The target was a kinesin light chain from Agaricomycetes fungi, possibly a single domain of the full protein. Its binding site was a broad, mostly helical surface that mixed hydrophobic patches with polar side chains.

Target sequence: MGNLAIIYRSLGKHADAEKLKIKVLDMRNRLLGEEHPDTVAAMDAEKLQIKVLAMRNRLLGEEHPDTISAMGNLANTYACLGRYADAKKLQIKVLHMRNRLLGEEHPAIISAMNSLAATYDYLGKYPDAEKLQIQVLDMDRRLLGEEHPNTIIAMGNLAIIYKSLGKD

The starting design was a three-helix minibinder of 69 residues: SEEELDRERQHAIRIFNSQLQNVKDPELMEKWKERLARLKKESGGKPEPEDLRKLALALQLAVVAEQAQ

Modelled complex:
């Protein structure tokens, strides 16, 4: 049972939580059943996540972990849509809030740094992307070990940035 | 140009990998890895960047749906 459904049940809004959960599952099924999801499905996903963020902000406040998670999800959707300026604005805010609320080495901060580094790389801000991706790799090594899948992914991500910088 | 397409492919793969780290269910993670591998194979190792971005979007929505469960 997801955090969104729990929140709505806590506030006595079971019908709204069920409707939102059904919409999320319907979009997933449409996208998983298609080789090339259409623009309409992408726009519906954006609209749904905007509603989720607004609802969580109103019900829980902007600094609640679930509100911050919804913001991160919307930023990730923007990145997938190629809307990197929109993604960056949200990703900076997510990272800032998580650093303030969780301390600098929390796993949720690693996720936010990873997402922002990818956006910086696309926008041609390669030194900014490199700085973040080195931090992600260092944290993954310490927290997870050298052979953990996420550490290996972080190494690959750093290699992509070095290729953009002309390094090997 | 082909150089620009390769850069766009690498950026799109980077976005996909970033989303993949948010998948909690290992079985689901493997299914998504297999979908990327299949897309590469069907495109002769050079998938269109738009197809990679669409795959990343589908993965992102699966992550959101997993959180809703």

Binder helix 1 reached the target around N114, D121 and Y122, while helix 3 lay against target L31, N73 and C80. All structures and outcomes here were computed rather than measured, so each verdict on binding is a prediction from a modeled interface. Every round made substitutions in the parent, the best binder up to that point.

## Round 1: Positions 8 and 53

E8→K/R53→T replaced a glutamate hydrogen-bonded to target Y122 and an arginine that grazed target C80. The variant underperformed in silico and was dropped. T53 packed against C80, but K8 found no lasting partner. The lost hydrogen bond may have contributed, though neither substitution was tested alone.

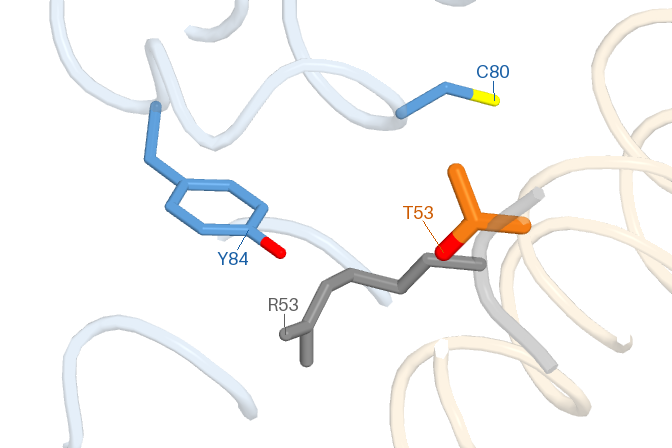
R53→T beside target C80 and Y84, with the old side chain gray, the new one orange and target residues blue. Each close-up shows one of several predicted models, with close polar atoms joined by dashes; the text counts only contacts that most of the models share.

## Round 2: Positions 8, 61 and 69

E8→A/L61→A/Q69→G trimmed three side chains. E8 had bonded to target Y122, L61 had rested on target L31 and A45, and Q69 had brushed target K21 and L25. Predicted binding was about the same, so the parent stayed. A61 still reached L31, while A8 lost the bond to Y122, suggesting that this loss alone did not explain round 1.

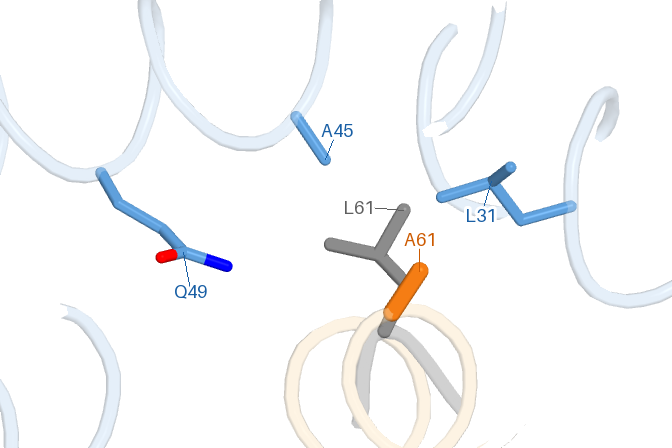
L61→A near target L31, A45 and Q49.

## Round 3: Position 14

R14→F removed a helix 1 arginine that formed a salt bridge with target D121, hydrogen-bonded to Q133 and lay against A118, N157 and I161. The variant was predicted to bind better and became the parent. F14 contacted all five of those target residues, plus A117 and I160. The ring probably covered this alanine- and isoleucine-rich patch well without the cost of burying a charge.

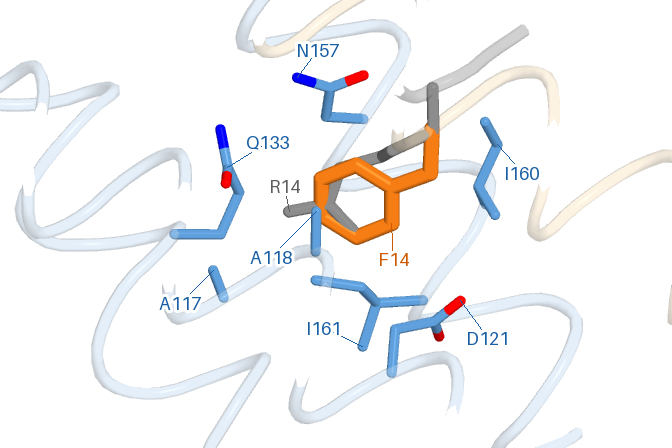
R14→F among target A117, A118, D121, I160 and I161.

## Round 4: Positions 13 and 67

Before I13→S/Q67→N, the isoleucine skimmed target I160 and the glutamine, near the end of helix 3, hydrogen-bonded to target N73. The pair was inferior by the score and was discarded. S13 remained peripheral, and N67 only brushed target R56 and N73. Asparagine, one methylene shorter, apparently could not reach far enough to keep the bond.

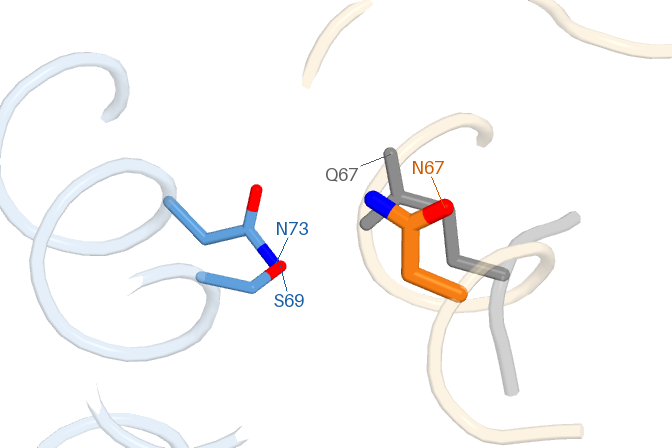
Q67→N beside target S69 and N73.

## Round 5: Positions 58 and 67

A58→L/Q67→M changed two helix 3 residues, one resting on target P37 and the other bonded to target N73. Together they were predicted to destabilize the complex, and the parent stood. L58 reached target L31 and L32, while M67 lay against N73 without a hydrogen bond. The added nonpolar contact may not have repaid the loss of the glutamine amide.

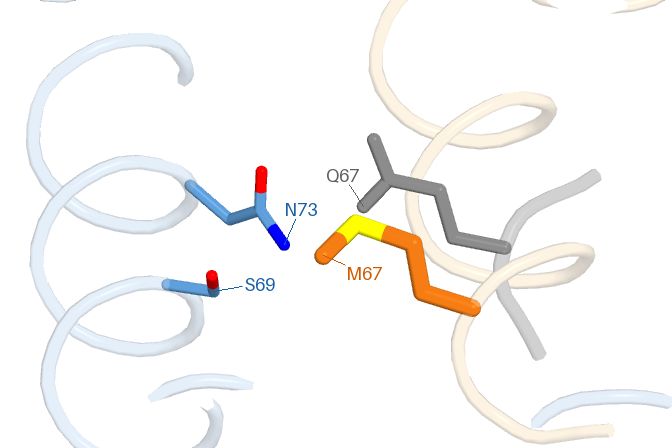
Q67→M beside target S69 and N73.

## Round 6: Position 55

L55→Q altered a helix 3 leucine with no persistent target contact. The variant was level with the parent by the score and was not kept. Q55 gained a hydrogen bond to H36 in a target loop, but binder R38 lost its salt bridge to target E35, possibly an even trade.

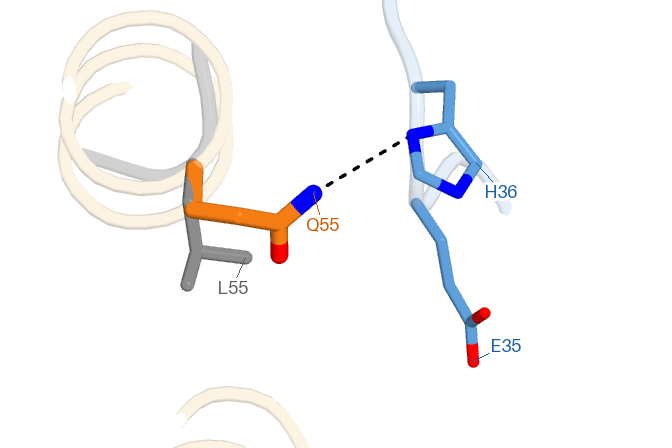
L55→Q near target E35 and H36.

## Round 7: Position 13

I13→V shortened the helix 1 side chain that skimmed target I160. Predicted binding hardly moved, and isoleucine was retained. V13 settled against I160, while binder D6 lost a salt bridge to target K163. This edge position seemed to accept either branched residue.

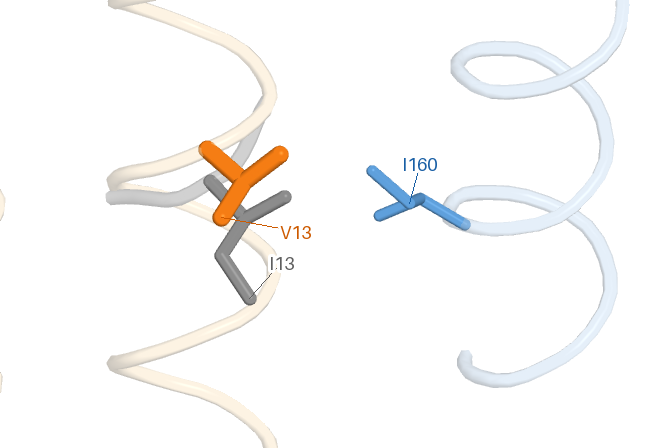
I13→V next to target I160.

## Round 8: Positions 7, 14 and 21

R7→W/F14→Q/Q21→R ran along helix 1. R7 had grazed target Y126, F14 had covered the patch around target A118, and Q21 had hydrogen-bonded to target N114 and the N150 backbone. The combination outperformed the parent in silico and replaced it.

W7 packed against target Y122 and K167, and R21 formed a salt bridge with target D140. Q14 kept only A118 and I160 of its target patch. The gains at either end plausibly outweighed thinner packing in the middle, although no single substitution could be credited.

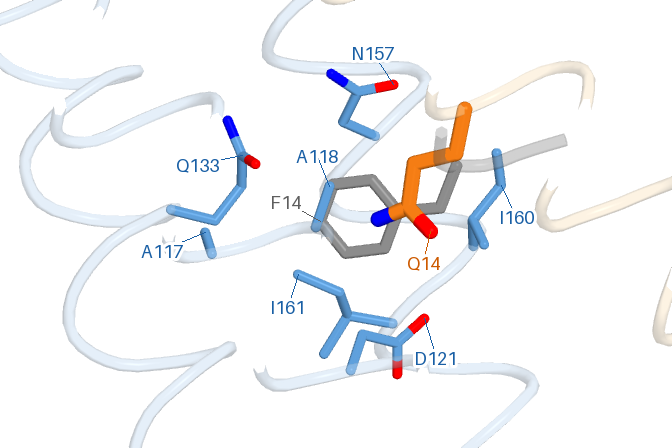
F14→Q among target A118, D121, N157 and I160.

## Round 9: Positions 7, 11 and 64

W7→R/H11→K/V64→T replaced the tryptophan on target Y122 and K167, a histidine bonded to target D121, and a valine against target L20, V24 and N73. The variant was predicted to bind worse and was set aside. K11 bonded to the D121 backbone and T64 to target Q49 and N73, but R7 made only glancing contacts. The new polar bonds may have been a poor exchange for aromatic packing.

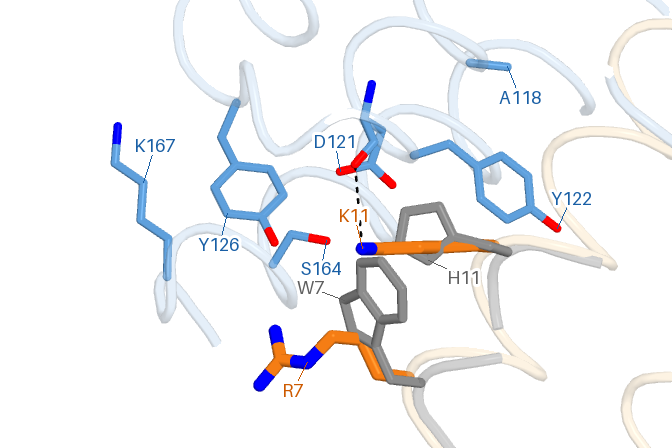
H11→K and W7→R near target D121, Y122, S164 and K167.

## Round 10: Positions 14 and 19

Q14→F/Q19→I exchanged two helix 1 glutamines, the first lying on target A118 and I160, the second on target N76. The pair was predicted to stabilize the complex and was carried forward. F14 recovered its broad contact with the target patch, I19 stayed on N76, and binder W7 gained a hydrogen bond to target S164. Round 3 made phenylalanine a likely contributor, but the share due to I19 was unresolved.

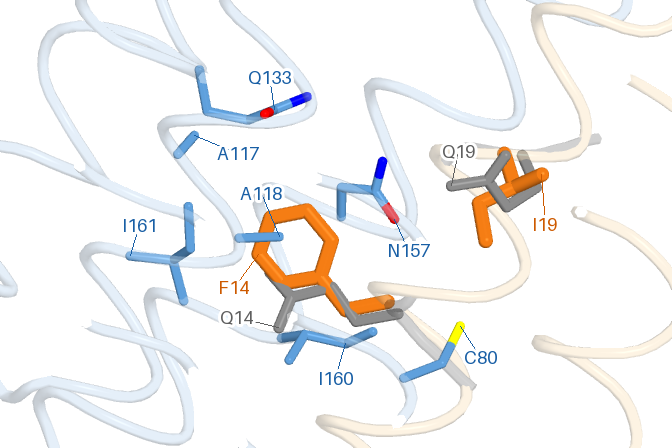
Q14→F and Q19→I with target C80, A118, I160 and I161.

## Round 11: Positions 57 and 58

In helix 3, L57→E/A58→G replaced a leucine seated on target A42 and C80 and an alanine just touching target L32. The design underperformed in silico, leaving the parent in place. E57 kept only C80, and G58 had no stable contact. A charge probably suited this nonpolar spot poorly, and glycine may also have loosened the helix.

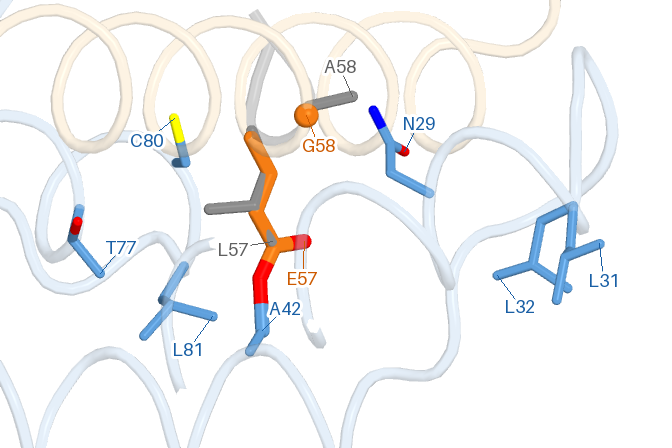
L57→E and A58→G near target L32, A42 and C80.

## Round 12: Position 67

Q67→A removed the amide that hydrogen-bonded to target N73. This single substitution was inferior by the score, so glutamine stayed. A67 made no lasting target contact. The result supported the inference that the bond mattered, in keeping with the asparagine and methionine variants that had also lost it.

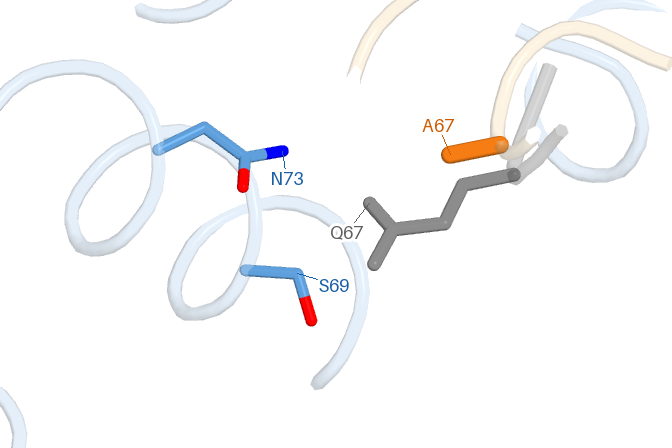
Q67→A beside target S69 and N73.

## Round 13: Positions 14, 53 and 61

F14→L/R53→Y/L61→M changed the ring on the target's A118 patch, an arginine grazing target C80 and Y84, and a leucine on target M27, L31 and A45. The variant roughly matched the parent in silico and was not adopted. L14 kept much of the patch but lost target A117 and Q133, Y53 stayed marginal, and M61 added target Q49. Leucine seemed a workable hydrophobe at position 14, at least in this combination.

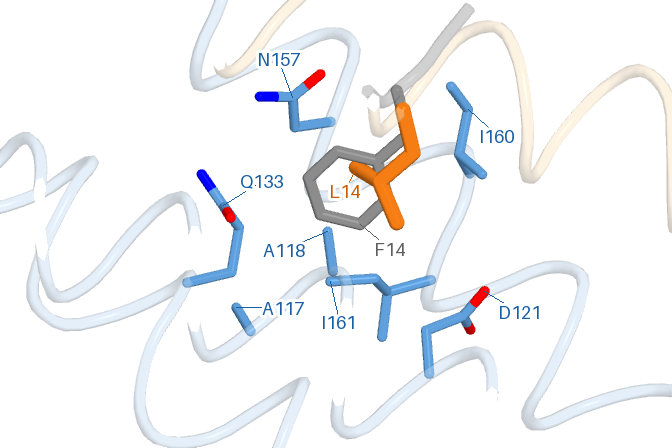
F14→L among target A117, A118, Q133, I160 and I161.

## Round 14: Positions 51 and 54

D51→N/K54→V neutralized two helix 3 residues that leaned on target H36. No clear change in binding was predicted, and the parent remained. N51 just reached target E35, and V54 packed against target L31 and P37. Neighboring contacts were both gained and lost, which suggested that this region allowed several comparable arrangements.

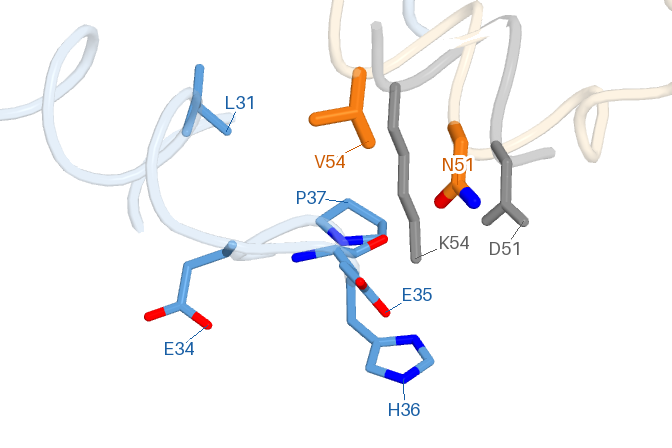
K54→V and D51→N near target L31, E35, H36 and P37.

## Round 15: Positions 8 and 21

E8→F/R21→Y replaced a glutamate by then only brushing target Y122 and the arginine that paired with target D140 and bonded to the N150 backbone. The variant was predicted to bind worse and was dropped. F8 remained peripheral. Y21 spread over target I110, S111, N150 and I153 and hydrogen-bonded to D140, but its wider footprint apparently did not make up for arginine's charge and backbone bond.

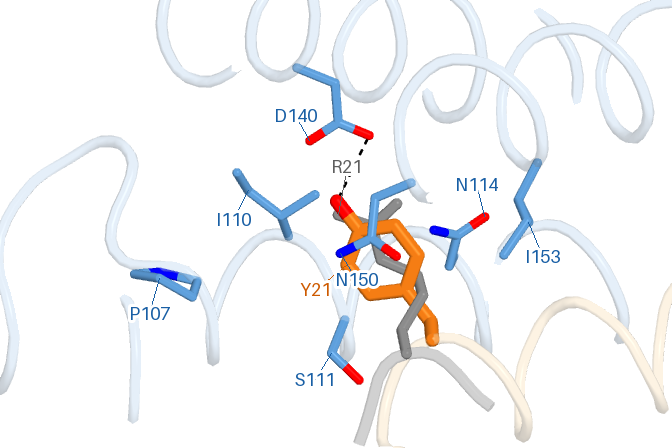
R21→Y among target I110, S111, D140, N150 and I153.

## Round 16: Positions 3, 35 and 65

E3→S/R35→H/A65→L altered each helix. E3 had no regular target partner, R35 skimmed target L32, and A65 sat against target R28. By the score the result was a tie, and the parent was kept. S3 and H35 made no steady contact, while L65 lay on target V24 and L25. Binder V64 lost its contact with target Q49, so the extra bulk may simply have redistributed packing.

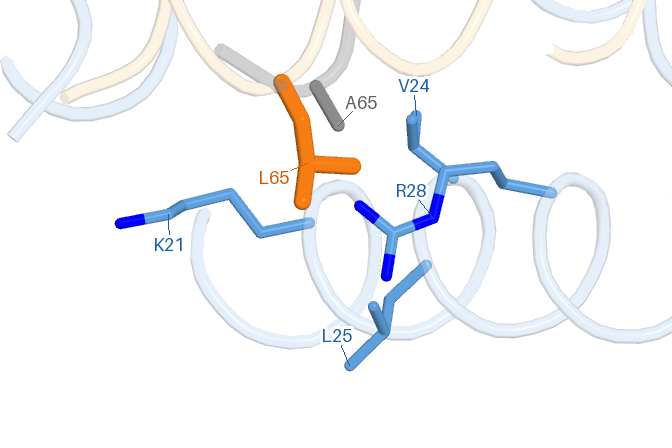
A65→L near target K21, V24, L25 and R28.

## Round 17: Positions 19, 21 and 67

I19→L/R21→K/Q67→N swapped three residues for close relatives. I19 had rested on target N76, R21 had engaged target D140 and N150, and Q67 had bonded to target N73. The variant was far inferior by the score and was rejected.

L19 still met N76 and K21 kept the salt bridge, but the hydrogen bonds to the target's N150 backbone and N73 were gone. Binder Q60 also shifted its bond from the N73 side chain to the backbone. Precise polar geometry probably mattered, though the contacts did not fully explain so large a drop.

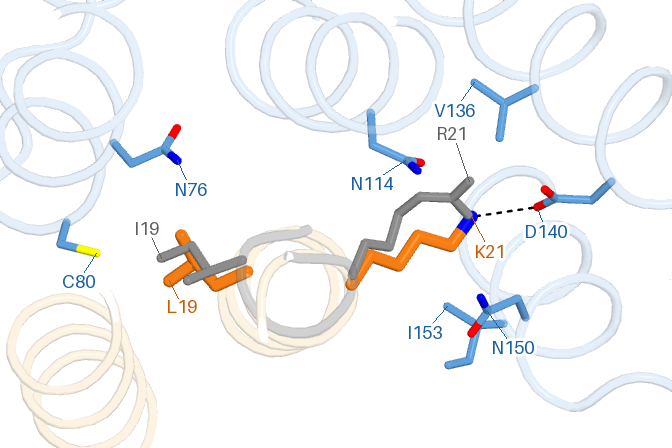
R21→K and I19→L with target N76, N114, D140 and N150.

## Round 18: Position 61

L61→N put a polar side chain where leucine had packed against target M27, L31 and A45. It performed about as well in silico, and leucine stayed. N61 only grazed A45. Together with the alanine and methionine variants, this implied that the position contributed less than its contacts suggested.

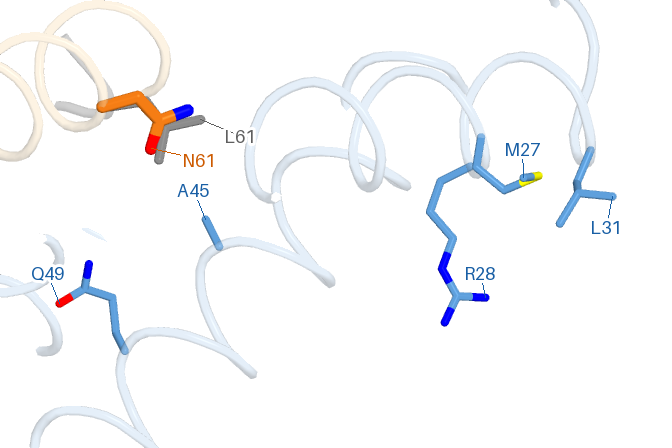
L61→N near target M27, L31 and A45.

## Round 19: Positions 17, 18 and 57

Before N17→F/S18→K/L57→A, the asparagine lay on target I153, the serine bonded to target N114, and the leucine sat on target A42 and C80. The variant was predicted to bind far worse and was discarded.

The binder adopted a different pose, with F17 on target H36, K18 paired with target D121, and A57 on target P149, I152 and I153. Crowding along helix 1 and a weaker helix 3 contact may have disfavored the original fit, but their effects could not be separated.

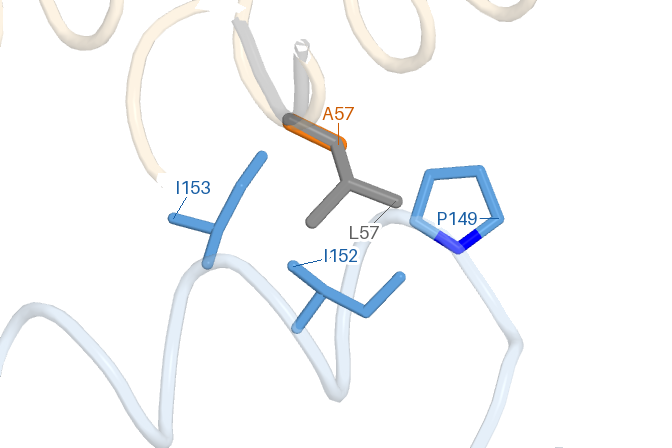
L57→A near target P149, I152 and I153, with the old binder laid onto the new pose.

## The resulting design

The best design came from round 10: SEEELDWERQHAIFIFNSILRNVKDPELMEKWKERLARLKKESGGKPEPEDLRKLALALQLAVVAEQAQ

It carried R7→W/R14→F/Q19→I/Q21→R relative to the start. It was far superior to that design by the score, and its interface was predicted with confidence.

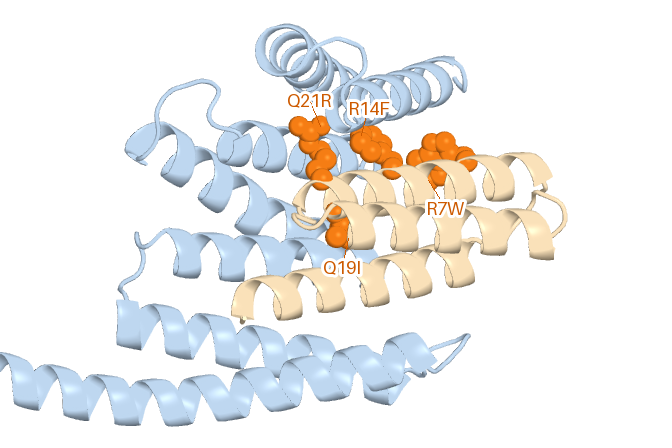
The final complex, with the target pale blue, the binder pale orange and side chains that differ from the start as orange spheres.

## What the predictions favored

On binder helix 1, the predictions favored a large hydrophobe at position 14 against target A118, I160 and I161. Phenylalanine had the only direct support, and leucine was tolerated in combination. Tryptophan at 7, on target Y122 and K167, and arginine at 21, reaching target D140 and the N150 backbone, were also favored. Like isoleucine at 19, however, they were only tested alongside other substitutions.

On helix 3, the clearest preference was glutamine at 67, long and polar enough to bond to target N73. Leucine at 57, on target A42 and C80, also appeared worth keeping. Binder positions 51, 54, 55, 61 and 65 accepted changes without predicted gain.

The predictions argued against shortening Q67 or removing its amide. With less certainty, since the substitutions came in groups, they also disfavored lysine or tyrosine at 21, a charged or small residue at 57, and added bulk at 17 and 18.